# Designing a nanobody against a DsrE family protein

The target was a DsrE family protein from an unclassified Allobranchiibius, possibly a single domain of it.

Target sequence: MRIPDDQDPSVVMHLPDQTTLAAGLLSATNMRRELGQETVIEIVVQGAAVRHLCNDSDLSSTIKKTLLHGCTVAACGNSLRAQNLDPQLLIDGINVVPSAVAYVAQRQWRGAAYVRL

Starting nanobody, numbered sequentially like the target: EVQLVESGGGLVQAGGSLGLSCSASGLNVKNFWNGWYRQAPGKQREFVARIQPNGITLYADTVKGRFTISRDNAKNTVYLQMNSLKPEDTAVYYCSSQDLFGRRYWGQGTLVTVSS

Predicted structure:
Amino acid sequence: MRIPDDQDPSVVMHLPDQTTLAAGLLSATNMRRELGQETVIEIVVQGAAVRHLCNDSDLSSTIKKTLLHGCTVAACGNSLRAQNLDPQLLIDGINVVPSAVAYVAQRQWRGAAYVRL
Amino acid sequence: EVQLVESGGGLVQAGGSLGLSCSASGLNVKNFWNGWYRQAPGKQREFVARIQPNGITLYADTVKGRFTISRDNAKNTVYLQMNSLKPEDTAVYYCSSQDLFGRRYWGQGTLVTVSS
Repeated sequence: MRIPDDQDPSVVMHLPDQTTLAAGLLSATNMRRELGQETVIEIVVQGAAVRHLCNDSDLSSTIKKTLLHGCTVAACGNSLRAQNLDPQLLIDGINVVPSAVAYVAQRQWRGAAYVRL
Repeated sequence: EVQLVESGGGLVQAGGSLGLSCSASGLNVKNFWNGWYRQAPGKQREFVARIQPNGITLYADTVKGRFTISRDNAKNTVYLQMNSLKPEDTAVYYCSSQDLFGRRYWGQGTLVTVSS
């Protein structure tokens, strides 16, 4: 007997630099629309791009909309430390993971589709 | 050992309301994806509702506006309030939690029967 395969469909969108961050946020919103409410959509941000996840970012309203559309956003903890950024400055609702690449690998091991822009 | 225990199922007339609870042990519901799923006889299990680590809730179109998922982190419990129930809502309801590594845990289910 097979263990039930009713895991939620999952996507991890990996944004390793700031040049695609705005496009990635819009793409996640499109992904929600096309893939439906049951899909887990996670955005993982690393590198200098984590600076744009703070409350004073020009992208703050876009990030908040992305969160409200039911996507999650994770900031790389190693990247925050490298950027000397206090996690308390992050937009409310953003999670911190210790290492973005390790997190992305672990999610893929559990069946998440990998998307990178 | 992770354990998820649903309660609150029962028989209710169409148009009525019922509240389900899911008590968790061996994990903290805070910062996890917590959801409700249901399975009617002869059908595949389907997504009902999810509350995400950031507190945002998502609902299947068939229940949106009638059902509300919520979470009490202090009690380590997830709830599903079901209003305006229809016979089509008759199913075994399962709670589920997904951890930060993508592992999913399931409860044993609680039966909800909606009579016309």

All structures and binding effects were predictions from computer-built interfaces, not measurements.

## CDR2 positions 50 and 58

The first step was Arg50Asn/Leu58Gly. The binder's Arg50 had formed a salt bridge with the target's Asp8 and hydrogen bonds to its Gln37 and Glu38 backbone, while Leu58 lay against target Arg32 and Gly70. The binder ended up with far worse predicted binding. No reliable pose emerged, perhaps because both a charge pair and a nonpolar contact were gone.

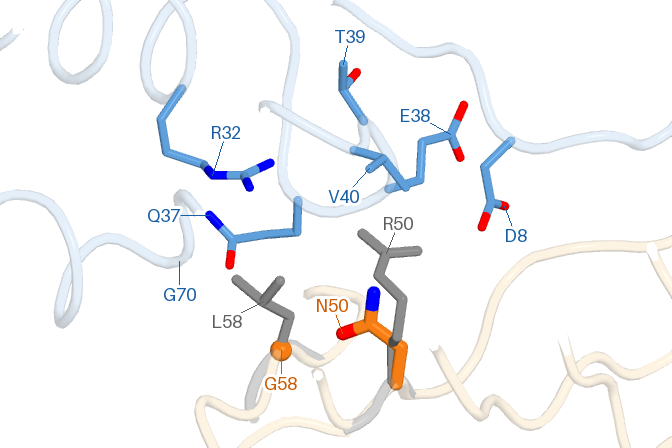
Arg50Asn/Leu58Gly is overlaid on the earlier pose near target Asp8, Arg32 and Gly70, with old side chains gray, new ones orange and target residues blue. Here and below, any dashes link polar atoms that lie close in one sampled model; the text follows the consensus of the predictions, so the two can differ.

Arg50Ser/Tyr59Arg/Leu100Arg replaced the same arginine, along with residues that grazed target Gln37 (Tyr59) and target Tyr103 and Arg107 (Leu100). It was a large predicted loss for binding. The variant could not be placed reliably, and the three effects were inseparable.

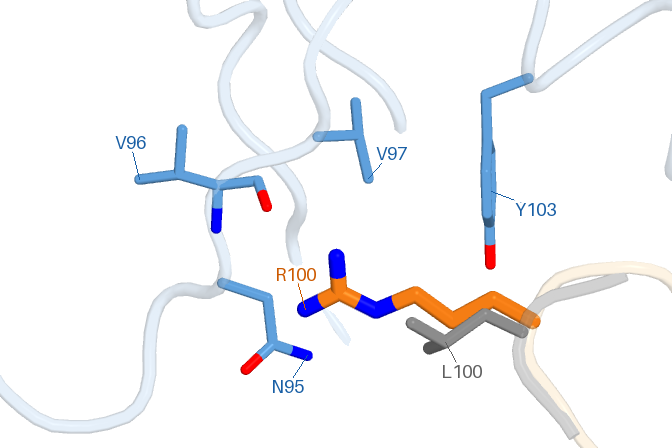
Leu100Arg is overlaid on the earlier pose near target Asn95 and Tyr103.

Arg50Tyr changed only the partner of target Asp8. This variant showed much poorer predicted binding. Its pose was also uncertain, but the step isolated position 50: a neutral ring apparently could not substitute for a long, positive side chain.

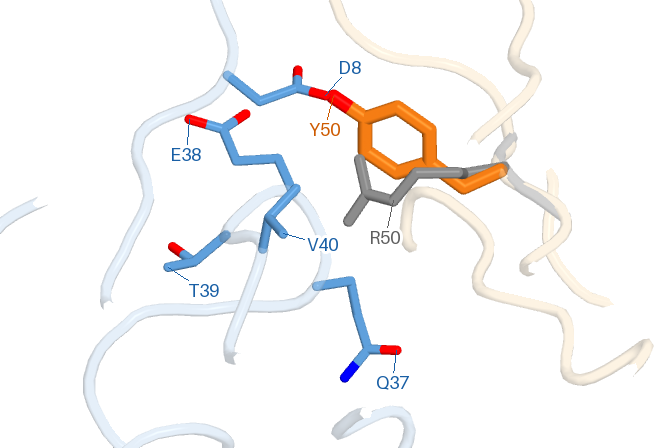
Arg50Tyr is overlaid on the earlier pose near target Asp8 and Glu38.

Leu58Val shortened the side chain resting on target Arg32 and Gly70. Its computed binding was far weaker than that of the current lead, still the starting design. Valine only brushed target Gln37 and Gly70, and the binder's Trp33 lost target Val40. Leucine's extra reach probably mattered.

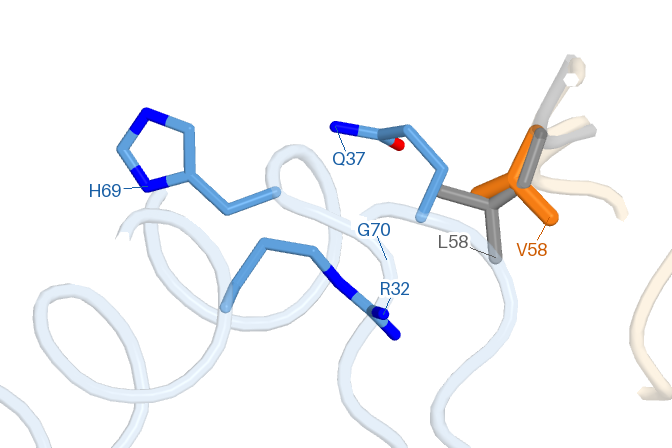
Leu58Val is shown with target Arg32, Gln37 and Gly70.

## CDR2 and CDR3 side chains

In Ile56Val/Gln98Leu/Phe101Leu, the original residues had respectively packed against target Leu68, grazed Arg107 and packed against Gln106. Predicted binding was preserved, and the lead stood. Val56 kept target Leu68, Leu98 met target Val40, and the Leu101 backbone hydrogen-bonded to target Arg110, but Leu58 lost target Arg32. Gains and losses may have cancelled.

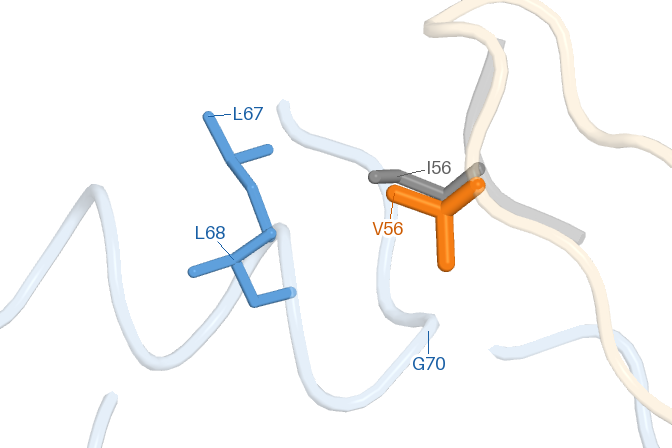
Ile56Val is shown with target Leu67, Leu68 and Gly70.

Arg50Tyr/Pro53Asn replaced the partner of target Asp8 and a proline that skimmed target Asn95. The binder was predicted to bind far worse. No dependable pose was found, as with Arg50Tyr alone, so little was learned about position 53.

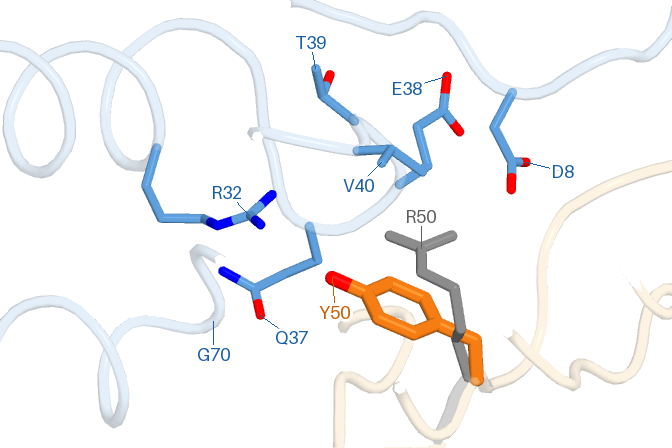
Arg50Tyr is overlaid on the earlier pose near target Asp8, Gln37 and Glu38.

Gln52Leu replaced a glutamine that touched target Gly70 and Thr72 and hydrogen-bonded to the Gly70 backbone. It was a predicted gain for binding and became the current lead. Leucine retained only the Gly70 packing; Arg50 also lost its bond to target Gln37, and Asn54 lost target Gly93. The contacts did not explain the gain, although a nonpolar side chain costs less to strip of water.

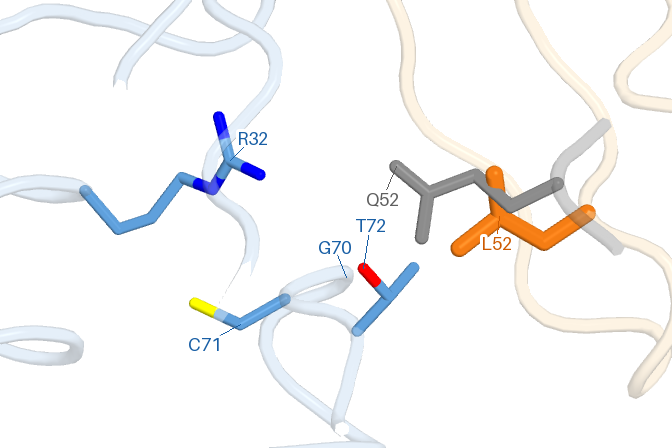
Gln52Leu is shown with target Gly70 and Thr72.

Next came Ile56Leu/Leu100Thr/Phe101Asn. In the current lead, Ile56 touched target Leu68, Leu100 covered target Asn95 and Tyr103, and Phe101 covered target Tyr103 and Gln106. The variant showed much poorer modelled binding. Leu56 added target Leu67, but Thr100 made only glancing contact, Asn101 kept just a backbone bond to target Arg110, and Leu58 lost target Arg32. Reduced packing around target Tyr103 may have contributed.

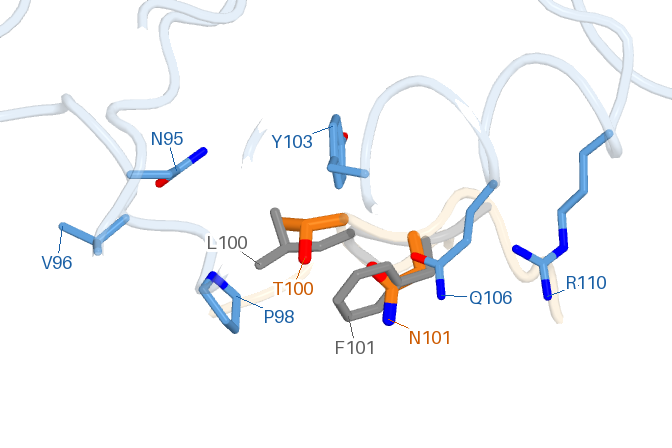
Phe101Asn and Leu100Thr are shown with target Asn95, Tyr103 and Gln106.

Leu58Gln/Tyr59His altered the leucine against target Arg32 and Gly70 and the tyrosine beside target Gln37. Predicted binding was far weaker than that of the current lead. No trustworthy pose resulted, which fitted a preference for leucine at 58, although His59 could have shared responsibility.

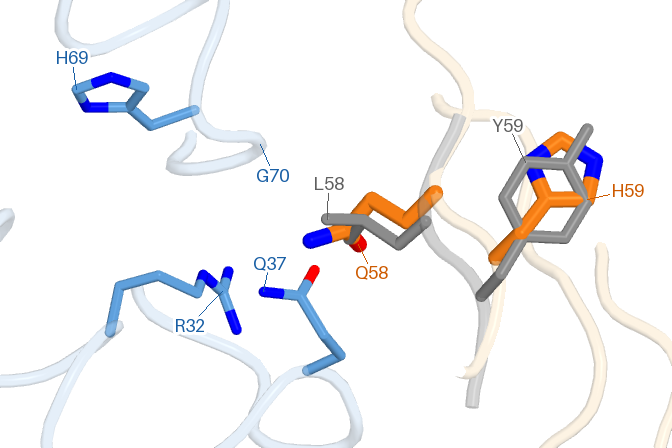
Leu58Gln/Tyr59His is overlaid on the earlier pose near target Arg32, Gln37 and Gly70.

## CDR3 and the target's charged residues

Arg104Lys replaced an arginine that paired with target Asp8 and hydrogen-bonded to the target's Asp6 backbone. Computed binding was preserved, and the lead remained. Lysine kept the salt bridge without the backbone bond, suggesting that charge was the important feature.

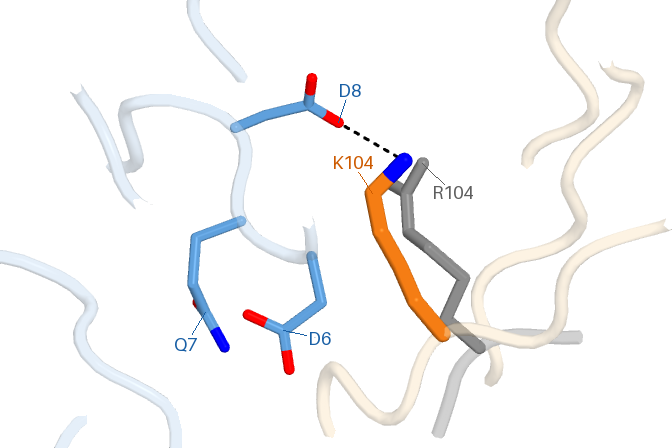
Arg104Lys is shown with target Asp6, Gln7 and Asp8.

Ile56Val/Gln98Arg changed the contact with target Leu68 and a glutamine that lightly touched target Gln7, Asp8 and Arg107. The binder ended up with better predicted binding, and both replacements were carried forward. Val56 still met Leu68, while Arg98 formed a salt bridge with target Glu42 despite the like charge of target Arg107 nearby. That bridge plausibly helped, but neither replacement was tested alone.

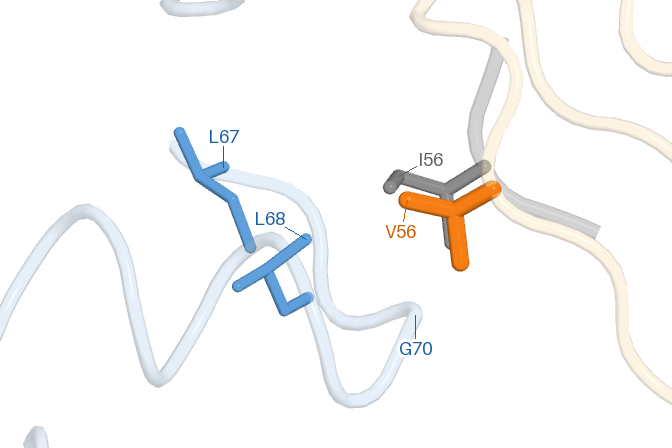
Ile56Val is shown with target Leu67, Leu68 and Gly70.

In Tyr59Leu/Phe101Leu/Arg103Asp, Tyr59 had grazed target Gln37, Phe101 had rested on target Tyr103 and Gln106, and Arg103 had brushed target Arg110. The combination was a predicted gain for binding and became the current lead. Leu59 remained peripheral. Leu101 extended its packing to target Arg110, with backbone bonds to target Arg107 and Arg110, and Asp103 formed a salt bridge with that same Arg110. Trp33 also picked up target Val40. Charge complementarity and closer fit were both plausible causes.

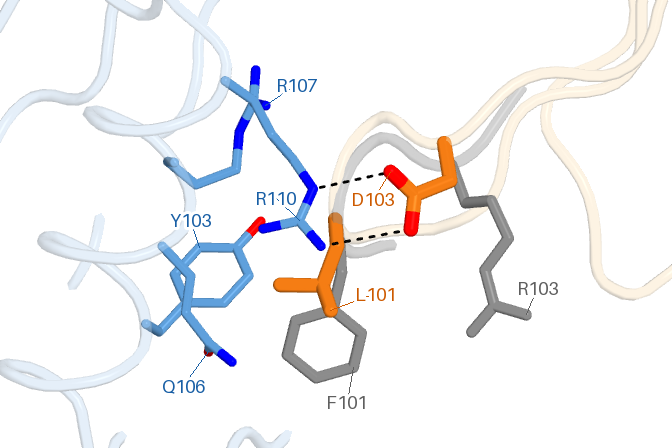
Phe101Leu and Arg103Asp are shown with target Tyr103, Gln106, Arg107 and Arg110.

Arg104Leu removed a charge paired with target Asp8. The variant showed poorer predicted binding. Leucine settled against target Gln7, while Leu100 lost target Asn95 and Leu101 lost its bond to target Arg110. Since lysine had been tolerated, the missing positive charge was the likely cause.

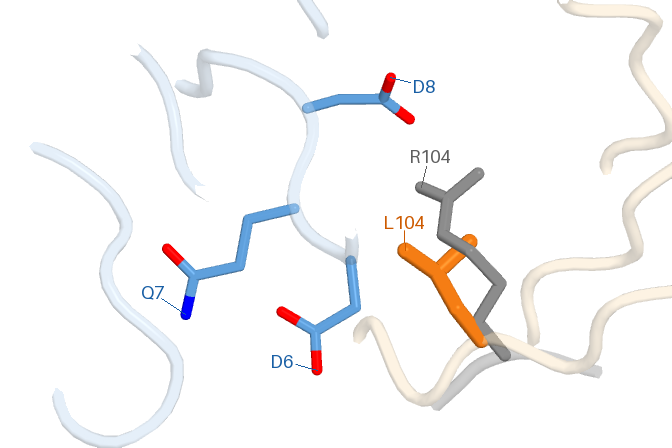
Arg104Leu is shown with target Asp6, Gln7 and Asp8.

## Packing and peripheral contacts

Leu52Ile/Val56Leu reshaped the residues against target Gly70 and Leu68, respectively. Modelled binding was far weaker than that of the current lead. Ile52 scarcely reached Gly70, although Leu56 kept Leu68. Elsewhere, Trp33, Leu58 and Leu100 each lost a contact, while Arg98 regained target Glu42, a bridge the lead had lost. The altered branching may have disturbed the fit at either position.

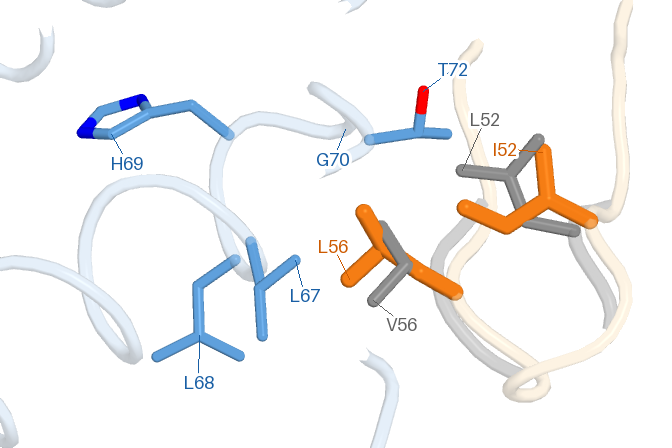
Val56Leu and Leu52Ile are shown with target Leu68 and Gly70.

Arg50Val/Leu59Asn replaced the arginine holding target Asp8 and the Glu38 backbone, together with the leucine grazing target Gln37. Predicted binding was impaired. Val50 made no stable contact, Asn59 stayed marginal, and Leu58 lost target Arg32. Given the result for Arg50Tyr alone, losing the arginine was the likelier cause.

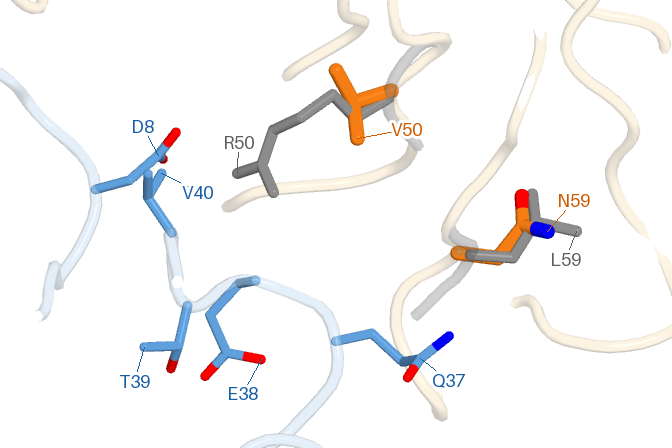
Arg50Val/Leu59Asn is shown with target Asp8, Gln37 and Glu38.

Leu59Thr/Leu100Glu changed the light contact with target Gln37 and the leucine covering target Asn95 and Tyr103. The binder was predicted to bind about as well as before, so neither replacement was kept. Thr59 still grazed Gln37, and Glu100 lost the packing but retained a backbone bond to target Tyr103. That bond may have mattered more than the side chain.

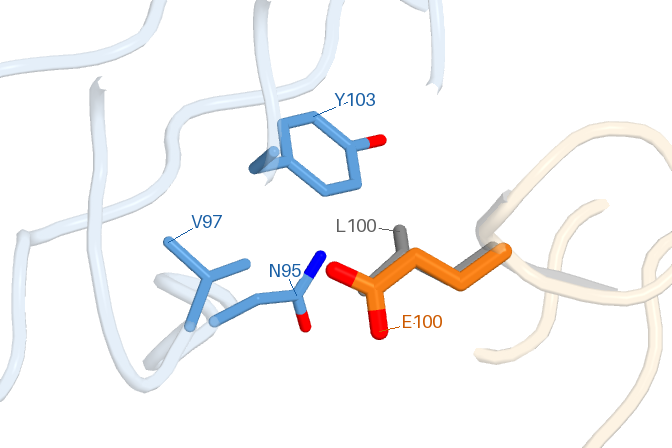
Leu100Glu is shown with target Asn95, Val97 and Tyr103.

## What the target favored

The best design carried Gln52Leu/Ile56Val/Tyr59Leu/Gln98Arg/Phe101Leu/Arg103Asp. It had a confidently modelled interface and far better predicted binding than the starting nanobody.

Final sequence: EVQLVESGGGLVQAGGSLGLSCSASGLNVKNFWNGWYRQAPGKQREFVARILPNGVTLLADTVKGRFTISRDNAKNTVYLQMNSLKPEDTAVYYCSSRDLLGDRYWGQGTLVTVSS

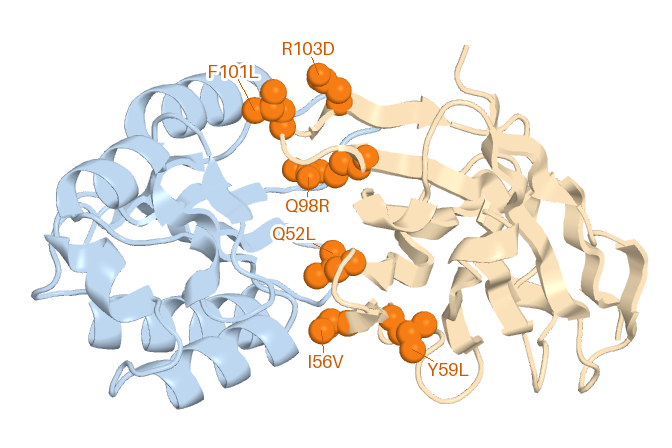
The final complex is shown with the target pale blue, the binder pale orange and the changed side chains as orange spheres.

The predictions favored positive charge facing target Asp8: arginine at binder position 50, and arginine or lysine at 104. Around target Gly70 they favored leucine at 52 and 58, with valine or isoleucine at 56 against target Leu68. The binder's Trp33, Tyr37 and Phe47 supplied aromatic contacts but were never varied.

In CDR3, the favored design placed Leu101 and Asp103 against the target helix bearing Tyr103 and Arg110, although their benefits were not separated. Arg98 was a less certain asset, since its bridge to target Glu42 was absent from the final model. Position 59 appeared permissive, and position 100 accepted glutamate in one combination.

The predictions argued against replacing Arg50, removing the charge at 104, or shortening Leu58. With less certainty, because they were tested only in combinations, they also disfavored glutamine at 58, isoleucine at 52, leucine at 56, and small polar residues at both 100 and 101.